The target is probable prefoldin subunit 6, from Bilateria.

Target sequence: MDKKSAALYKKMQAEIESYQNLQKSCLKMVKQRAVLESQLNENKCVLDELNLLGPDNKVYKLFGPVLVKQELEESRQNVGKRIEYISKELKSSTDALENMEKDMLKHRESVAKYQQQCQVAAAMQ

Starting minibinder sequence: SEEEEVEAENARKRKLAIILIDRILASLAEKGISASAKVVIMYDDNPPGDAKDFLIILTFYSPDDLKQ

In silico complex, binder last:
């Protein structure tokens, strides 16, 4: 293998490694986003339940072995703040994933380009 | 593992909530107060974790019973 073909092969292997590392990071972020989506849906369901409550209801929260009465409007506000927090984190995670996917495409294109150059170099020998 | 410990703790909390609900409903029934209970589950405060908070919603069938 001449020096030019060895250099092209080394560049191609480096791009494959970069793609694989980014793919691993992307998979981790997808899993983290899925957890946030699940938590968002559950908190939305809790808020829907709290919004259906009226004067014939009382709400308690479990603290260790004890039930503590909760004020209904304060409980609604606290769940609403959690929903806003999780929604903001989901937006950030989605934007980061889009950027990672763009970078993965660039690495894939570079691999294909070096692979073609390696094939051309081998055929000229 | 931490995930198994969290699930075990959530299961323990759920069993405790059911026991406390049964005791509350029995005590209310001894006083002649009709109520039903619903358990609502949500995740912990900021940052969100896997541990669950348990809310219990009591529904009373008489307005006077709400004063308790």
């Amino acid at each position: 293998m001449d020096k030019k073909s060895a250099a092209l092969y080394k560049k191609m292997q480096a791009e494959i490694e970069s793609y694989q590392n980014l793919q691993k990071s992307c998979l981790k972020m997808v899993k983290q986003r899925a957890v946030l989506e699940s938590q968002l849906n559950e908190n939305k369901c809790v808020l829907d339940e709290l919004n259906l409550l009226g004067p014939d209801n009382k709400v308690y929260k479990l603290f260790g072995p004890v039930l503590v009465k909760q004020e209904l409007e304060e409980s609604r506000q606290n769940v609403g703040k959690r929903i806003e927090y999780i929604s903001k984190e989901l937006k950030s995670s989605t934007d980061a994933l889009e950027n990672m996917e763009k970078d993965m495409l660039k690495h894939r294109e570079s691999v294909a380009k070096y692979q073609q150059q390696c094939q051309v170099a081998a055929a000229m020998q | 593992s931490e995930e198994e410990e969290v699930e075990a703790e959530n299961a323990r909390k759920r069993k405790l909530a059911i026991i406390l609900i049964d005791r509350i409903l029995a005590s209310l029934a001894e006083k002649g107060i009709s109520a039903s209970a619903k358990v609502v589950i949500m995740y912990d405060d900021n940052p969100p974790g896997d541990a669950k908070d348990f809310l219990i919603i009591l529904t009373f069938y008489s307005p006077d019973d709400l004063k308790q």

All structures and binding outcomes described here were predicted by computer, not measured.

The first step, P48F in a binder loop, produced predicted binding equivalent to that of the starting design. Neither proline nor phenylalanine kept a lasting contact with the target, so the larger ring had no evident partner. The starting design was retained.

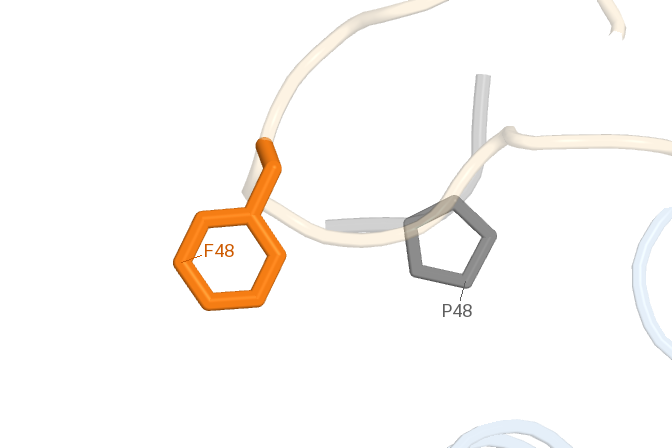
P48F, with the old binder laid onto the new pose, the old side chain gray and the new one orange; target residues, blue in close-ups, are too distant to appear. In every panel, a dashed line is a polar contact in that particular model; the description keeps to bonds found in a majority of the models.

When M42Y was introduced into the binder's first strand, modelled binding was essentially unchanged. Methionine had rested against the target's Val46, and tyrosine reached Val79 as well. The wider contact with the target's helices brought no clear benefit, and methionine stayed.

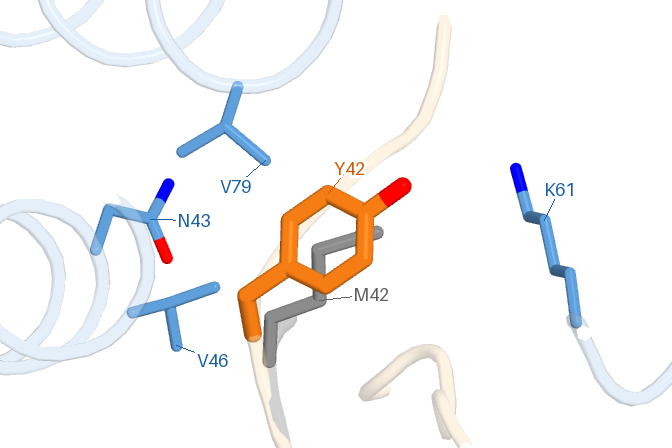
M42Y with the target's Asn43, Val46, Lys61 and Val79.

The next edit modelled was D53S, in the second strand, and it appeared to leave binding unaffected. Aspartate had packed against the target's Lys61 and formed a salt bridge with it, whereas the short, neutral serine only grazed it. That charge pair seemed dispensable, though the edit was not kept.

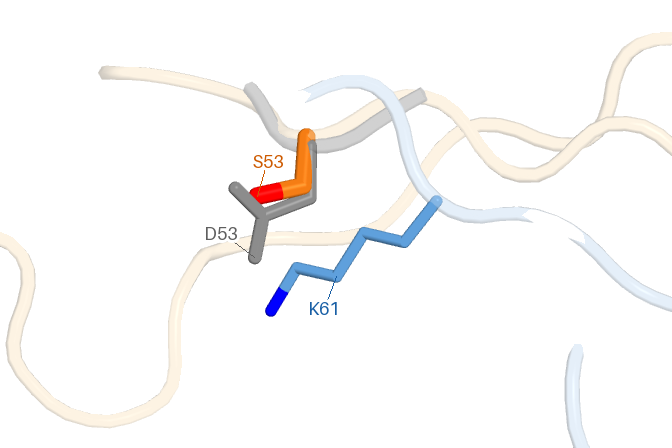
D53S beside the target's Lys61.

As a result of F60H, at the far end of that strand, predicted affinity was neither gained nor lost. Histidine lost the main-chain hydrogen bond to the target's Asp56 but, like phenylalanine, lay against its Lys58. A new contact between binder Met42 and target Arg82 may have compensated. Phenylalanine was retained.

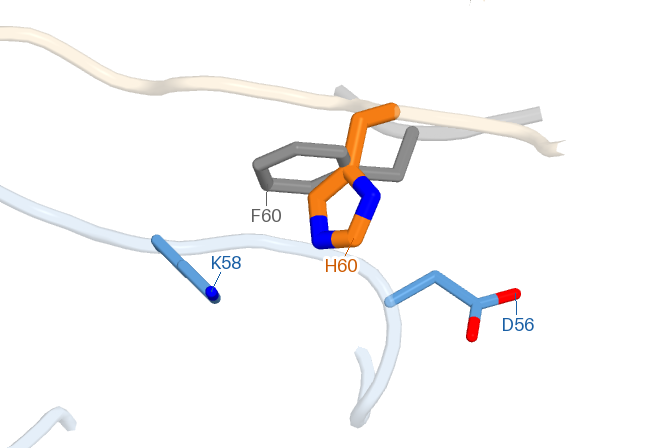
F60H with the target's Asp56 and Lys58.

The binder was then altered by the loop edit L66K, and its predicted grip stayed as it was. Leucine had touched the target's Asp56 and hydrogen-bonded through its backbone to the target's Lys58; lysine made no persistent contact. These interactions apparently contributed little, and the edit was set aside.

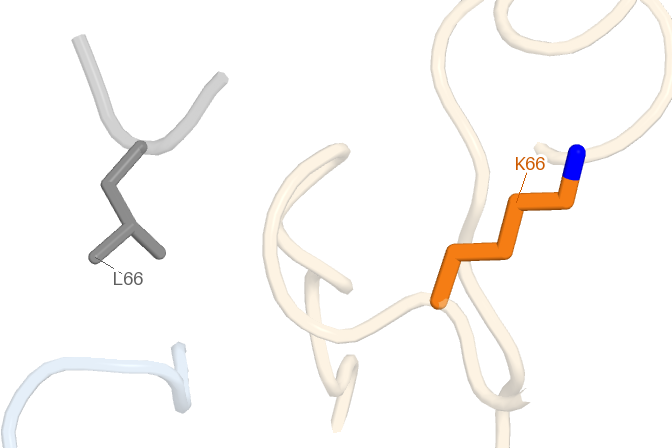
L66K, with the old binder laid onto the new pose and no target residue near enough to draw.

P48D, compared with the best design so far, produced equivalent computed binding. Aspartate found no stable partner on the target, just as proline and phenylalanine had found none. Tolerance of such different side chains suggested a position outside the interface, and proline remained.

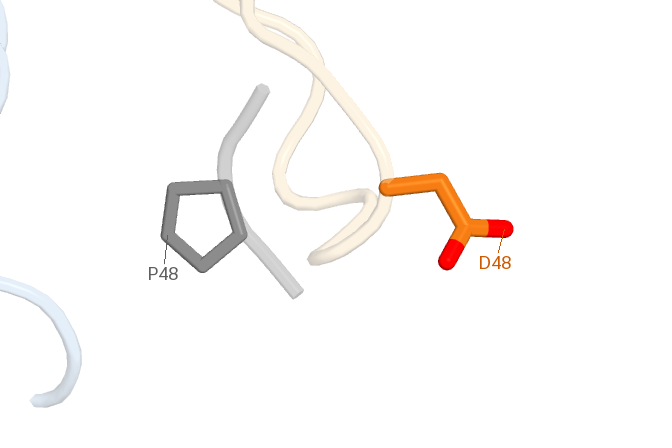
P48D, with the old binder superposed on the new pose and no target residue within drawing range.

When I57T was introduced into the second strand, predicted binding hardly moved. Isoleucine had packed against the target's Leu53 and Asn57, while the smaller, more polar threonine only brushed its Leu53, Lys58 and Val59. The lost packing had no apparent cost, but the edit was not adopted.

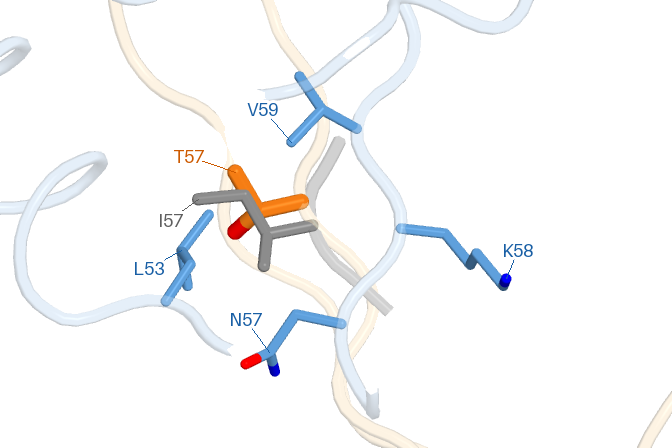
I57T with the target's Leu53, Asn57, Lys58 and Val59.

The following step modelled the loop edit N46Y, which appeared to have no effect on binding. Asparagine and tyrosine both merely skimmed the target's Arg82 and Tyr85, so the added ring probably buried little surface. The starting sequence was still the best design so far.

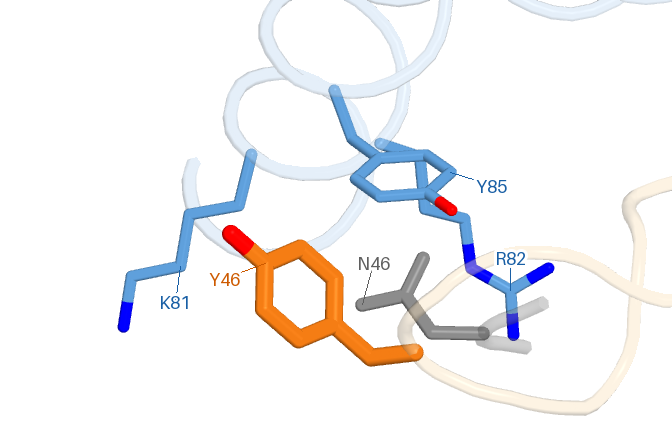
N46Y near the target's Lys81, Arg82 and Tyr85.

As a result of I56V, in the middle of the second strand, predicted affinity was gained. Valine kept the main-chain hydrogen bond to the target's Tyr60 but, being one carbon smaller, gave up the packing against its Leu67, as did binder Ile24. Meanwhile the binder's Lys13, Leu20 and Met42 picked up the target's Leu62, Val66 and Arg82, respectively. The smaller side chain may have let the binder's helix settle differently. The edit was carried forward.

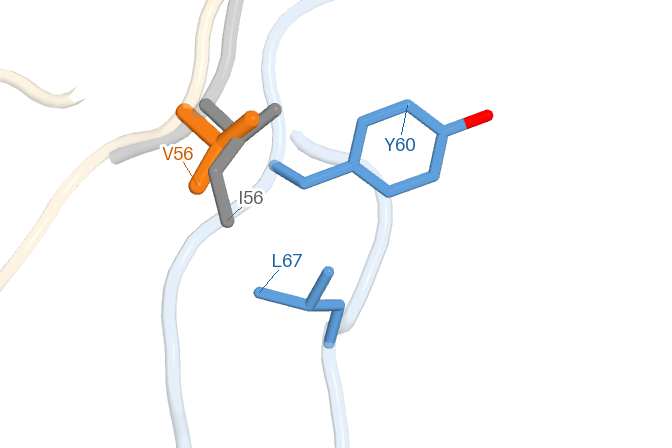
I56V with the target's Tyr60 and Leu67.

The binder was next altered by I21A, in its helix, and its modelled grip tightened. Isoleucine had made no sustained target contact, and alanine came only lightly against the target's Leu67, but binder Leu16 now packed against target Leu62. The benefit was probably indirect, with less bulk allowing the helix to sit better. This edit joined I56V in the best design so far.

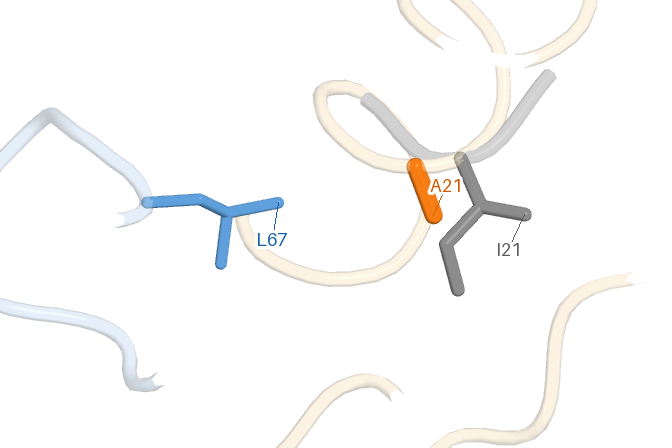
I21A near the target's Leu67.

The reversal V56I produced looser predicted binding than the best design so far. With Ala21 present, both valine and isoleucine hydrogen-bonded to the backbone of the target's Tyr60 and touched its Leu67. The difference lay elsewhere: binder Leu20 lost its packing against target Val66, and binder Asp53 against target Arg82. The extra carbon may have nudged these neighbouring surfaces apart, and valine stayed.

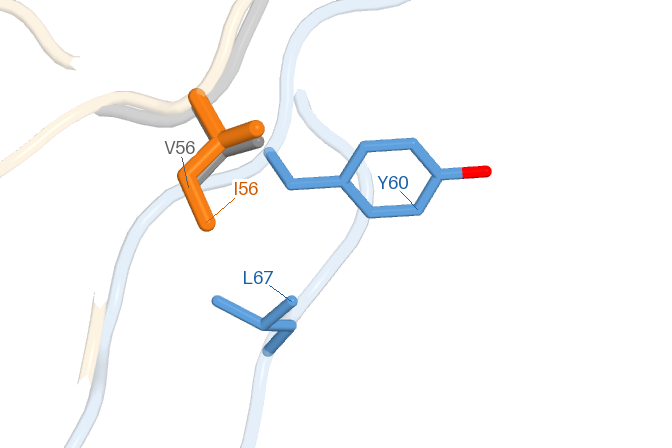
V56I with the target's Tyr60 and Leu67.

When L58P was introduced into the second strand, predicted binding was severely weakened. Leucine had made backbone hydrogen bonds to the target's Asn57 and Lys58 and packed against its Tyr60. The proline variant could not be placed reliably on the target, so its contacts were unknown. Proline lacks an amide hydrogen and restricts the backbone, which likely disrupted the pairing of binder and target strands. The edit was rejected.

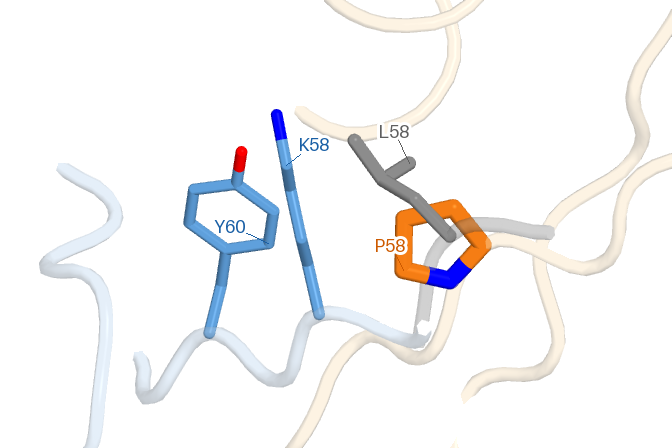
L58P with the target's Lys58 and Tyr60.

Next came D45P, in the loop after the first strand, and it appeared to enhance modelled binding. Aspartate had leaned on the target's Tyr85, whereas proline met both Tyr85 and Arg82. Binder Tyr43 also reached target Ile86, and binder Lys52 packed against target Glu42, although some other packing was lost. In this loop, proline's rigidity may have held a useful shape against the target helix. The edit was kept.

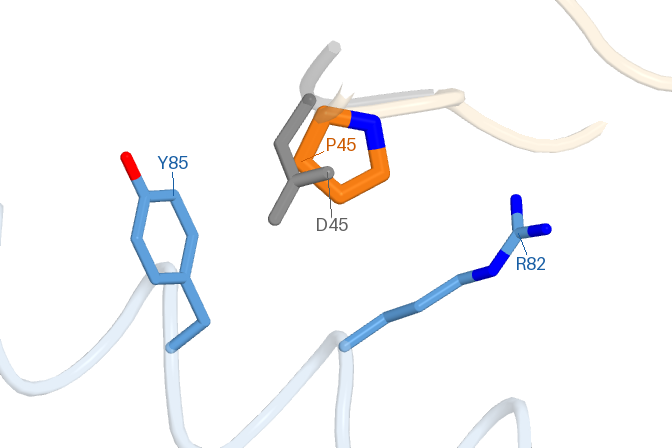
D45P with the target's Arg82 and Tyr85.

As a result of Y43I, in the first strand, computed affinity was lost. Tyrosine had spanned the target's Gln39 and Ile86, with backbone hydrogen bonds to its Glu42, Asn43 and Arg82. Isoleucine only packed against Gln39 and Glu42, and the salt bridge from binder Lys52 to target Glu42 also disappeared. A shorter, branched side chain apparently could not bridge the target's helices, so tyrosine stayed.

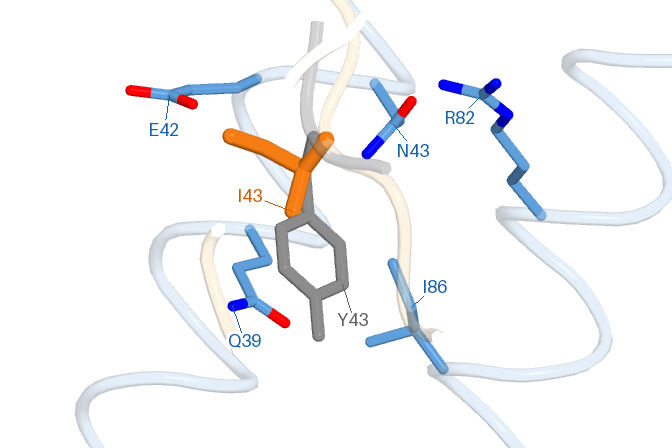
Y43I among the target's Gln39, Glu42, Asn43, Arg82 and Ile86.

The binder was altered by D44N in the adjoining loop, leaving its predicted grip as it was. Both side chains made only glancing contact with the target's Arg82, which may explain why removing the negative charge mattered little. Aspartate was retained.

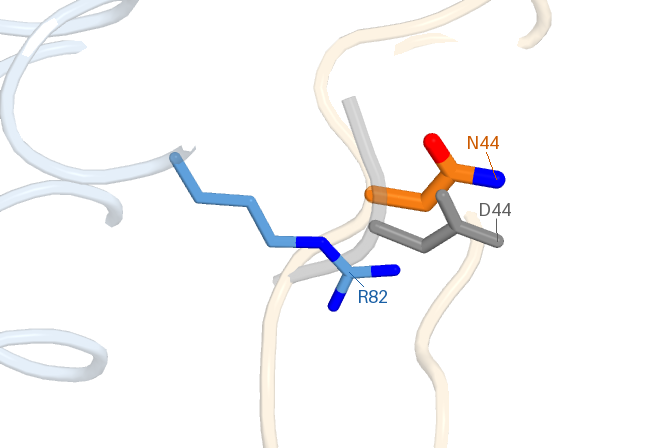
D44N beside the target's Arg82.

V56I, tried again with Pro45 in the binder, produced predicted binding equivalent to that of the best design so far. Either residue held the backbone bond to the target's Tyr60 and the contact with its Leu67. This time binder Asp44 gained a salt bridge to target Arg82, while binder Asp50 approached the like-charged target Glu42. The contacts did not clearly explain why the earlier penalty had gone, but valine's advantage seemed to depend on the surrounding sequence. Valine was kept.

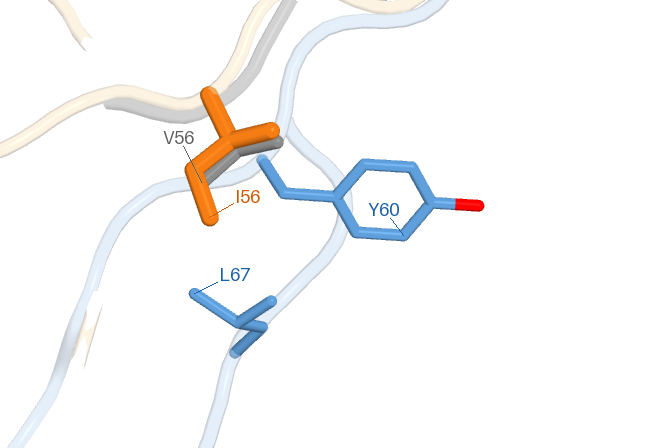
V56I in the binder carrying Pro45, with the target's Tyr60 and Leu67.

The best design overall combined I21A, D45P and I56V. It was predicted to bind far better than the starting design, and its interface was modelled with confidence.

Final sequence: SEEEEVEAENARKRKLAIILADRILASLAEKGISASAKVVIMYDPNPPGDAKDFLVILTFYSPDDLKQ

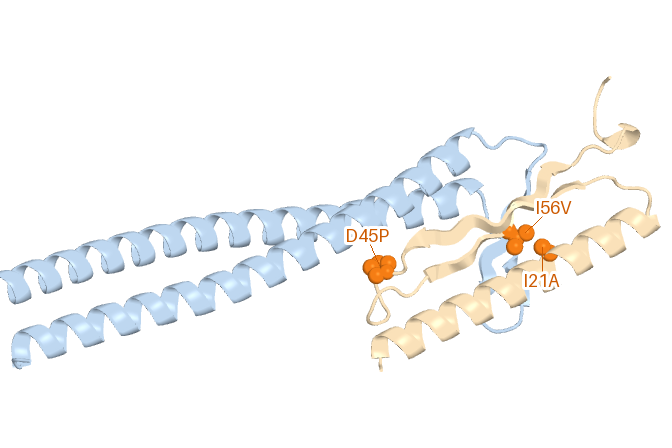
The final complex, with the target pale blue, the binder pale orange and the side chains changed by I21A, D45P and I56V as orange spheres.

The predictions favored a binder that paired a strand with the target's own, with binder Phe54, Val56, Leu58 and Phe60 hydrogen-bonded through the main chain to target Leu62, Tyr60, Lys58 and Asp56. These positions carried hydrophobic side chains, although histidine was tolerated at 60, and valine at 56 matched or beat isoleucine. Alongside, the binder's helix laid Leu16 and Leu20 over the target's Leu62, Pro65, Val66 and Leu67, and did better with a small residue at position 21.

Against the target's helices, the predictions favored tyrosine at binder position 43, reaching target Gln39 and Ile86, and proline at 45, against target Arg82 and Tyr85. Added aromatic bulk at binder positions 42, 46 and 48 offered no computed gain, nor did the charge changes at 44, 48, 53 and 66. The edits they most clearly disfavored were isoleucine in place of the binder's Tyr43 and, above all, proline at position 58 in the pairing strand.